The target is a bacterial 4-fold beta flower domain-containing protein.

Target sequence: MEETTFYNNRGKPVAYTQDETYIYLFSGKPVGYFDQDSIFSFSGKHLGRYNNGWVRDNSGKCVFFTVNASGSGPAKPAKSAKPAKGAKSAKPAKGAKQARPARPANSLSWSSLSFEWFFNQ

Starting minibinder sequence: MSAREQAEELFREAFEELGGRLDFDLFEARARARLRANGVELPEAEIDTLVIAVFTDLFEQRLRERHREEGGGLSRQEFIARLEREKEAA

Computed backbone of the complex, before any changes:
Amino acid sequence: MEETTFYNNRGKPVAYTQDETYIYLFSGKPVGYFDQDSIFSFSGKHLGRYNNGWVRDNSGKCVFFTVNASGSGPAKPAKSAKPAKGAKSAKPAKGAKQARPARPANSLSWSSLSFEWFFNQ
Amino acid sequence: MSAREQAEELFREAFEELGGRLDFDLFEARARARLRANGVELPEAEIDTLVIAVFTDLFEQRLRERHREEGGGLSRQEFIARLEREKEAA
């Protein structure tokens, strides 16, 4: 069982996945899920994509990086220590998914969407 | 009440102090200032988790309220895009 931590543009650990399916904040709150390389909210909105260790928004700009982030992307800041994981809350029922938008070109820039905006699209 | 419970209350107060602004960095700065002013001691990693947890819950609630009151027929995504443009212009 491999864990992946998602760090923001200041190197702070925001979210993680342990099953490459569900995404949690470190508080234990479920905030989204993967379907192929796409990330959806539980309401079914397409939030972005995860490839080559980068989470990108729907414009191709980077929202989070992981220890495995490679290829095109902004300079990665130093990572802060991970907090302890809180108890996981129950996942909401999944709504009908949006159709996947066309894949954008990979940007070298950080997204203007911080984590709260990204997960609440 | 425990230090964690004290911190949660102080963080809710910090959120209300934002006056409807939805800005995590501003919230975190004010939340941490309130911990210092009140002498509440918690491990740094616990503060990081709690700041995110409290803001996330209150942000979602405030976003829904503002969308209902100000959204004028916009979808949730359209409303968020407007707020982001307003934040960048400020």

All structures and binding effects described here are computed, and none has been tested by experiment.

The first step is Phe59Tyr, in helix 3 of the binder. The starting design has no reliable placement on the target, so the partners of Phe59 are unknown. The replacement lowers predicted affinity. The variant cannot be placed either, leaving the cost of the added hydroxyl unexplained.

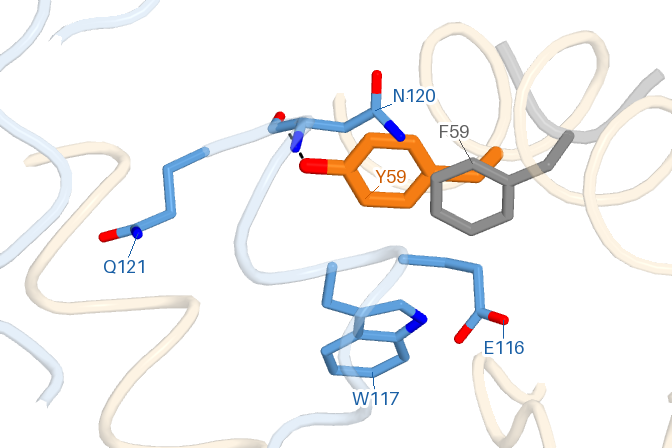
Phe59Tyr, with the old side chain gray, the new one orange, and target Glu116, Trp117, Asn120 and Gln121 blue. Only one of the repeated predictions is pictured each time, with dashes for its possible hydrogen bonds; the text goes by what most predictions agree on, which may be fewer bonds.

The binder is next altered by Ala53Asn, at another helix 3 position without assignable contacts. Its modeled grip loosens. The binding geometry stays uncertain, so contacts cannot say why the larger, polar side chain fares worse.

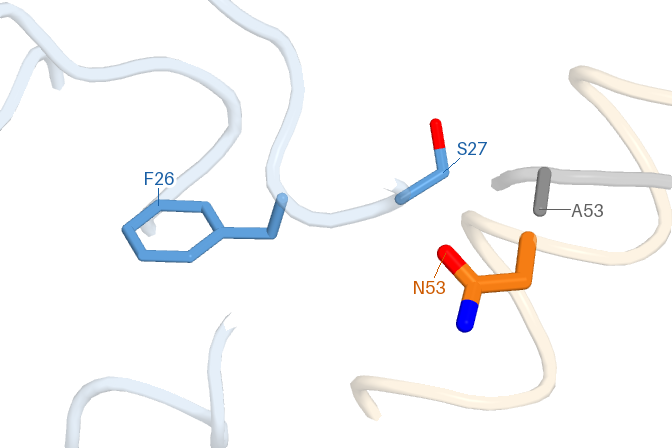
Ala53Asn beside target Phe26 and Ser27.

Arg76Leu removes a positive charge from helix 4, again with no known partner. Compared with the starting design, still the incumbent, it is predicted to reduce affinity. No dependable complex emerges to suggest a reason.

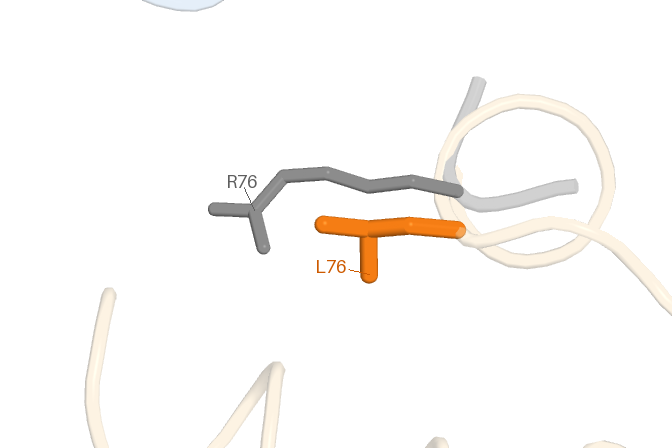
Arg76Leu, with the old binder laid onto the new pose and no target residue near enough to draw.

Leu63Ile moves a side-chain branch closer to the backbone in helix 3, where the leucine's contacts are likewise unknown. This raises predicted affinity, and the variant becomes the incumbent. The binder now takes a credible position on the target, although Ile63 makes no consistent contact with it. The benefit may be indirect, perhaps through the binder's own packing.

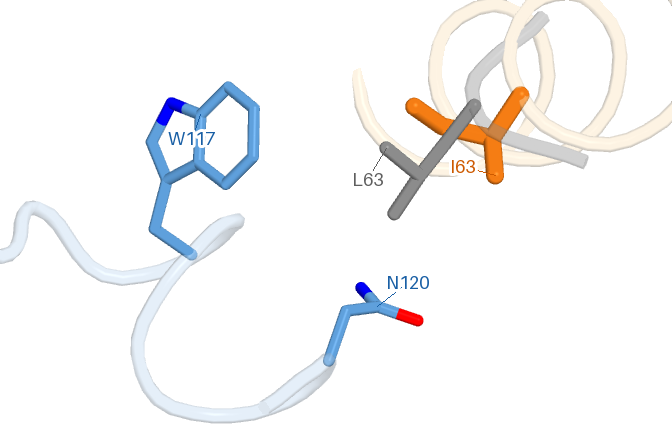
Leu63Ile near target Trp117 and Asn120.

Lys87Tyr alters a helix 4 lysine that lies against target Trp117. The predicted hold weakens. The binder's placement becomes uncertain again, possibly because the site cannot accommodate tyrosine's long, rigid side chain.

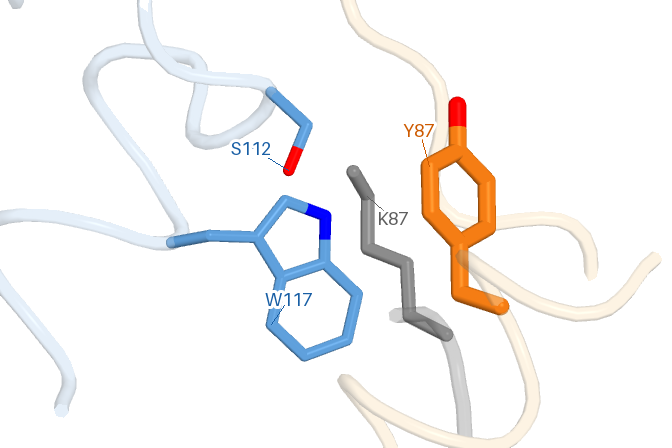
Lys87Tyr with target Ser112 and Trp117.

Phe24Leu removes a helix 2 ring that rests on target Phe115. Against the incumbent, it is predicted to reduce affinity sharply. The model no longer settles on a binding geometry, which suggests that the aromatic pairing is an anchor the smaller leucine cannot supply.

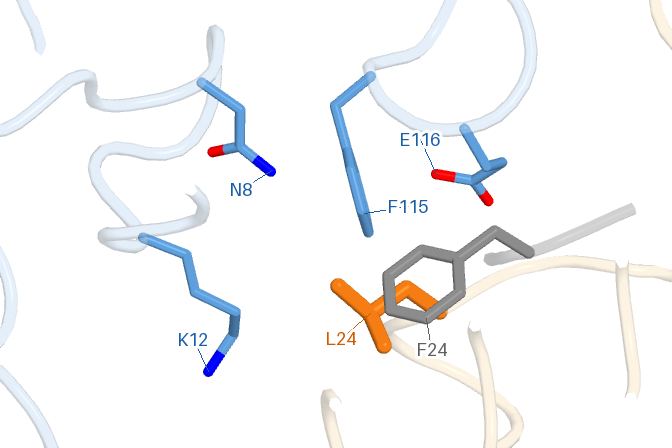
Phe24Leu among target Asn8, Lys12, Phe115 and Glu116.

Ile80Val trims one carbon from a helix 4 residue touching target Asn120. It raises predicted affinity greatly and joins Ile63 in the incumbent. Val80 meets target Trp117 instead, and the shorter side chain may let the helix sit more snugly against the tryptophan's broad, nonpolar ring.

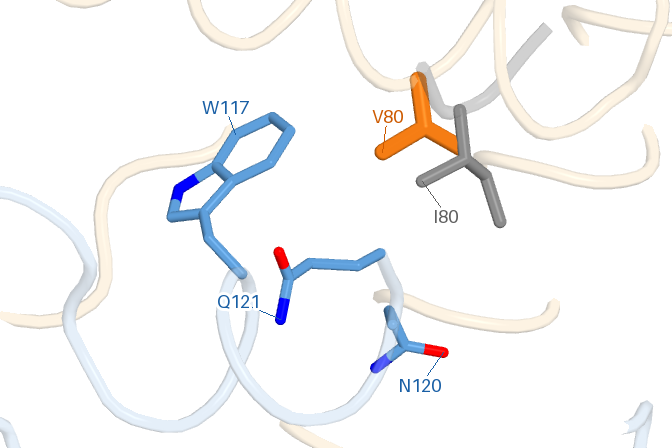
Ile80Val with target Trp117, Asn120 and Gln121.

With Lys87His, the binder again gives up the lysine lying against target Trp117. Its modeled grip tightens, and the replacement is carried forward. His87 keeps the same partner. A compact ring plausibly fits there better than either a flexible lysine or a larger tyrosine.

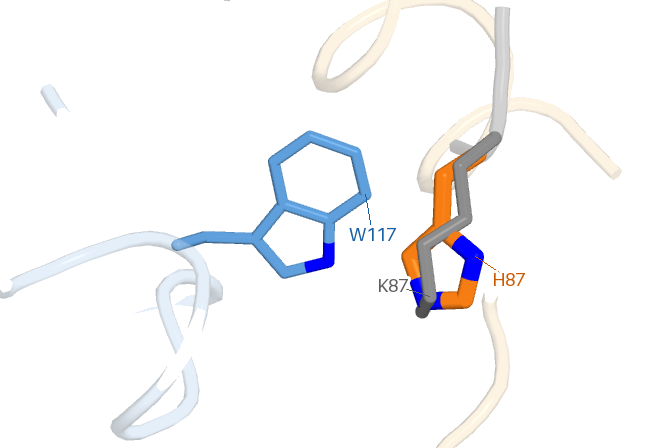
Lys87His beside target Trp117.

Leu83Met changes another helix 4 contact with target Trp117. Relative to the incumbent, it is expected to reduce affinity. Methionine still reaches the tryptophan, but its flexibility may make for looser packing. Farther away, binder Glu28 gains a salt bridge to target Lys12, and binder Thr49 leaves target Phe26 and Ser27 for the backbone of target Ala84, so the cause need not be local.

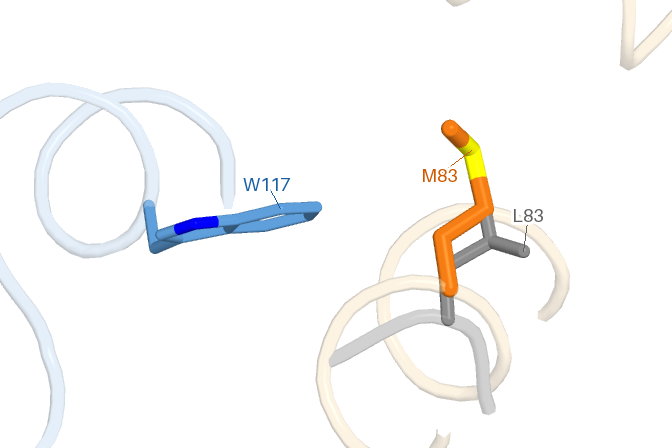
Leu83Met beside target Trp117.

Glu60Phe puts an aromatic ring in place of the helix 3 glutamate that forms a salt bridge with target Lys29. Predicted affinity falls steeply. The variant has no trustworthy docking arrangement, probably because phenylalanine offers the lysine no countercharge, although its bulk could also contribute.

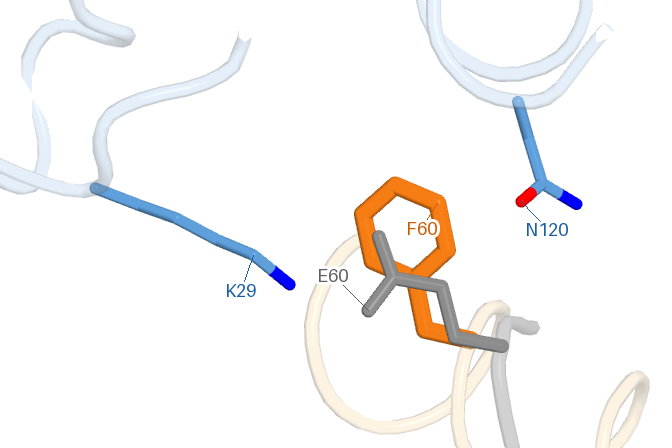
Glu60Phe near target Lys29 and Asn120.

The next step, Phe59Gln, changes a helix 3 ring that in the incumbent nestles against target Glu116, Trp117 and Asn120. The computed grip loosens greatly. Of those partners, Gln59 retains only Glu116. A polar amide appears to be a poor substitute for a broad hydrophobic face next to the tryptophan.

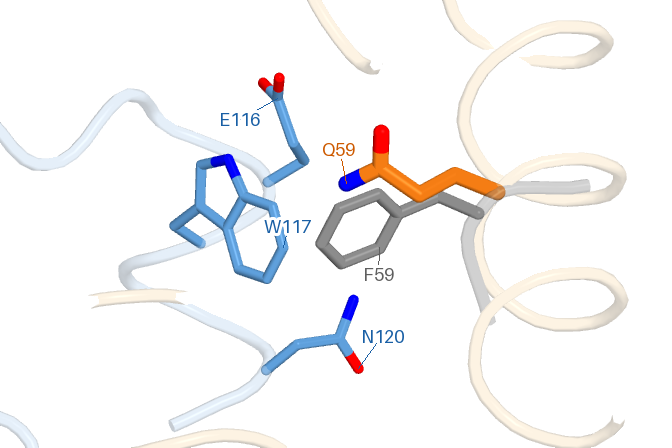
Phe59Gln with target Glu116, Trp117 and Asn120.

Val80Tyr enlarges the helix 4 valine that sits on target Trp117. Compared with the incumbent, it is predicted to reduce affinity severely. Tyr80 touches target Asn120 instead, as isoleucine did, and binder Arg76 loses its hydrogen bond to that residue's backbone. Binder His87 gains a hydrogen bond to target Trp117, but apparently too little comes of it to offset the poorer fit of a bulky group.

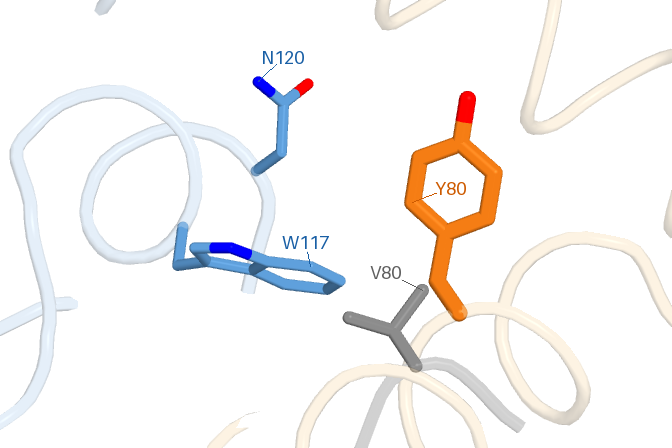
Val80Tyr with target Trp117 and Asn120.

Ile52Met lengthens a helix 3 side chain in contact with a hydrophobic patch of target Val14, Leu25 and Phe115. Predicted affinity is about unchanged, and the incumbent stays. Met52 keeps those partners and adds target Phe26 and Ser27, while binder Thr49 loses the same pair. The packing may simply be redistributed.

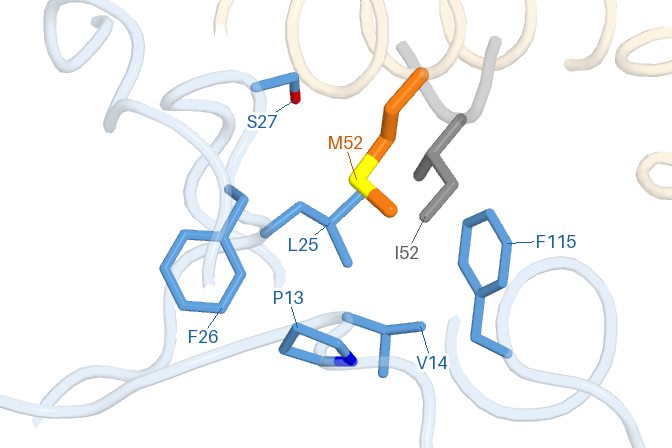
Ile52Met among target Val14, Leu25, Phe26, Ser27 and Phe115.

Phe59Ala strips the binder of the ring that meets target Glu116, Trp117 and Asn120. Its predicted hold becomes far weaker. Ala59 reaches only Glu116, while binder Ile63 picks up the other two. Since both a polar and a small nonpolar replacement fare badly, the ring's size and shape probably matter.

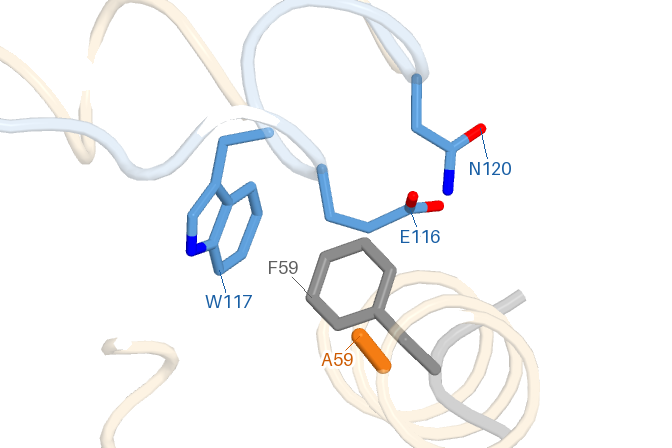
Phe59Ala with target Glu116, Trp117 and Asn120.

Glu60Lys reverses the helix 3 charge paired with target Lys29. Set against the incumbent, it is expected to reduce affinity drastically. The complex can no longer be modeled with confidence, consistent with an attraction turning into repulsion between two lysines.

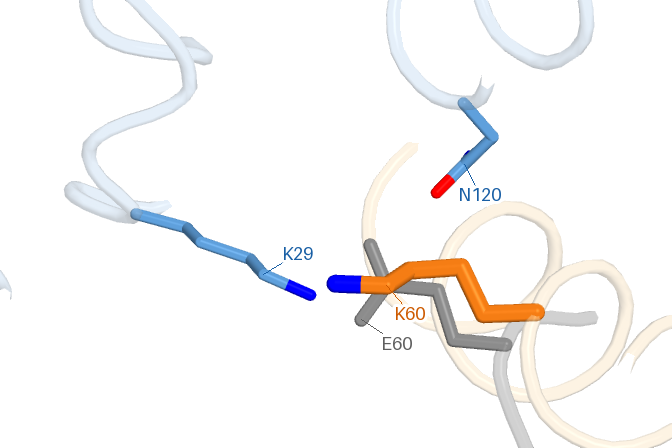
Glu60Lys near target Lys29 and Asn120.

Glu60Asp shortens the same partner of target Lys29 while keeping its charge. This lowers predicted affinity, though less than the other replacements here. Asp60 still forms the salt bridge, but binder Thr56 loses contact with that lysine. Charge seems to be the main requirement, with glutamate's extra reach allowing better packing nearby.

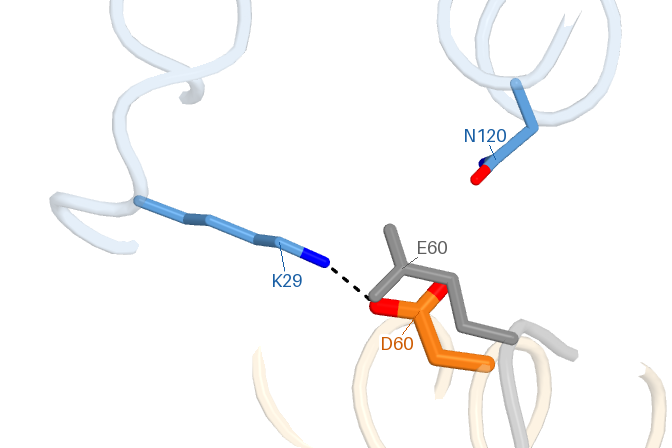
Glu60Asp near target Lys29 and Asn120.

The binder is then altered by Asp48Ala, which removes a helix 3 salt bridge to target Lys12. Its modeled grip tightens, and this variant becomes the incumbent. Ala48 rests against target Pro83, a suitable nonpolar partner for a methyl group. Binder Glu28 takes over target Lys12, binder Asp25 meets target Arg10, and the backbone of binder Phe24 hydrogen-bonds to target Glu116. Each of these three contacts also appears in a lower-ranked variant, so the local fit of alanine may be the better explanation.

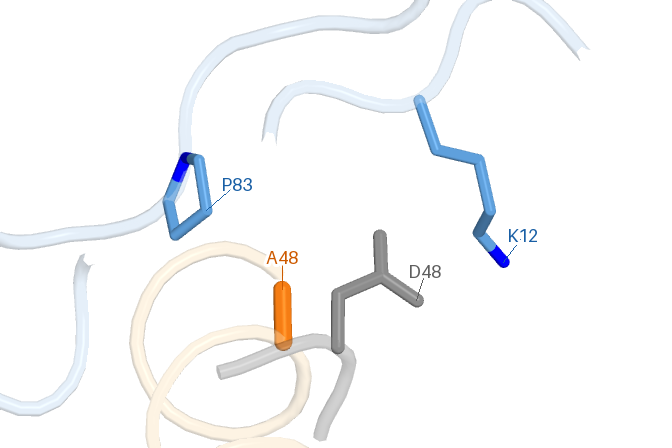
Asp48Ala with target Lys12 and Pro83.

Thr49Val exchanges a hydroxyl for a methyl in helix 3, where the threonine now touches target Ala84 and hydrogen-bonds to its backbone. Relative to the incumbent, it is predicted to reduce affinity greatly. Val49 contacts target Pro83 and Ala84 but cannot make that bond, and binder Ala45 also loses its backbone hydrogen bond to target Ala84. Because the two side chains are so alike in shape, the missing hydroxyl is the likely cause.

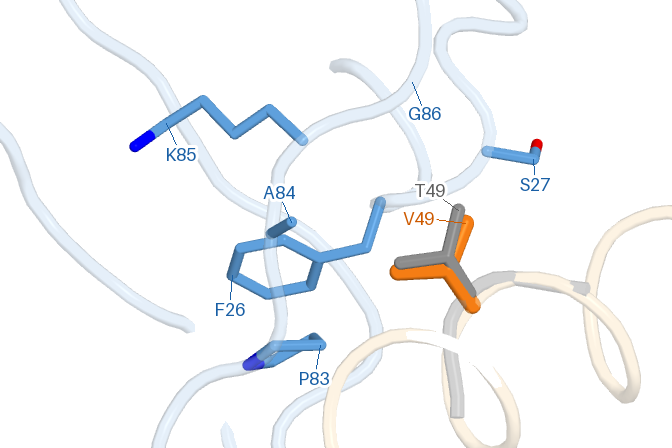
Thr49Val among target Phe26, Ser27, Pro83 and Ala84.

Thr56Glu introduces an acid where a helix 3 threonine lies against target Leu25 and Lys29. Predicted affinity drops sharply. Glu56 keeps both contacts and even adds a salt bridge to the lysine, so the contacts alone do not explain the loss. Shielding a charge from water beside the leucine may cost more than the bridge returns, especially as binder Glu60 already pairs with that lysine.

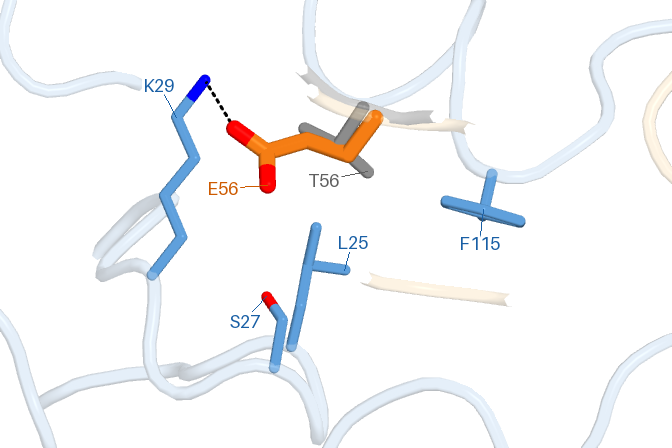
Thr56Glu among target Leu25, Ser27, Lys29 and Phe115.

The best design in the series is Asp48Ala/Leu63Ile/Ile80Val/Lys87His. It is predicted to bind far better than the start, with a confidently modeled interface.

Final sequence: MSAREQAEELFREAFEELGGRLDFDLFEARARARLRANGVELPEAEIATLVIAVFTDLFEQRIRERHREEGGGLSRQEFVARLEREHEAA

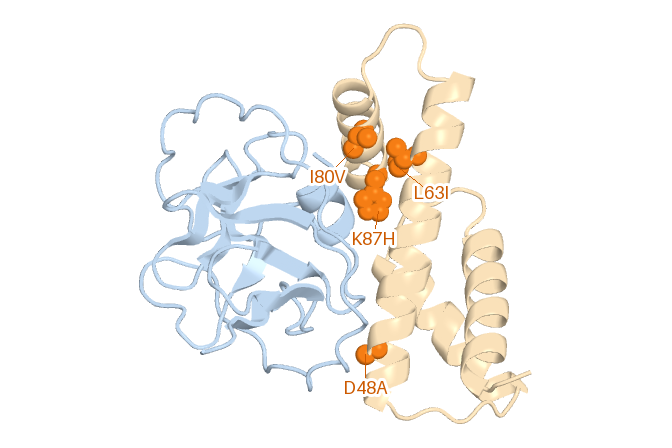
The final complex, with the target pale blue, the binder pale orange and the side chains that differ from the start as orange spheres.

The predictions favor a binder that surrounds target Trp117 with closely fitted side chains: phenylalanine at 59, isoleucine at 63, a small valine at 80, leucine at 83 and a compact histidine at 87. They also favor an aromatic ring at binder position 24 against target Phe115, and a full-length glutamate at 60 opposite target Lys29. At the target's Pro83 and Ala84 loop, the preferred binder residues are alanine at 48 and a hydrogen-bonding threonine at 49. Near target Leu25, binder position 52 accepts isoleucine or methionine, while 56 does better with threonine than with glutamate.

The models disfavor removing the binder's rings at 24 or 59, placing tyrosine at 59, 80 or 87, and losing the negative charge at 60 or the hydroxyl at 49. An added salt bridge or hydrogen bond does not by itself signal higher predicted affinity, since several weaker-ranked variants gain one.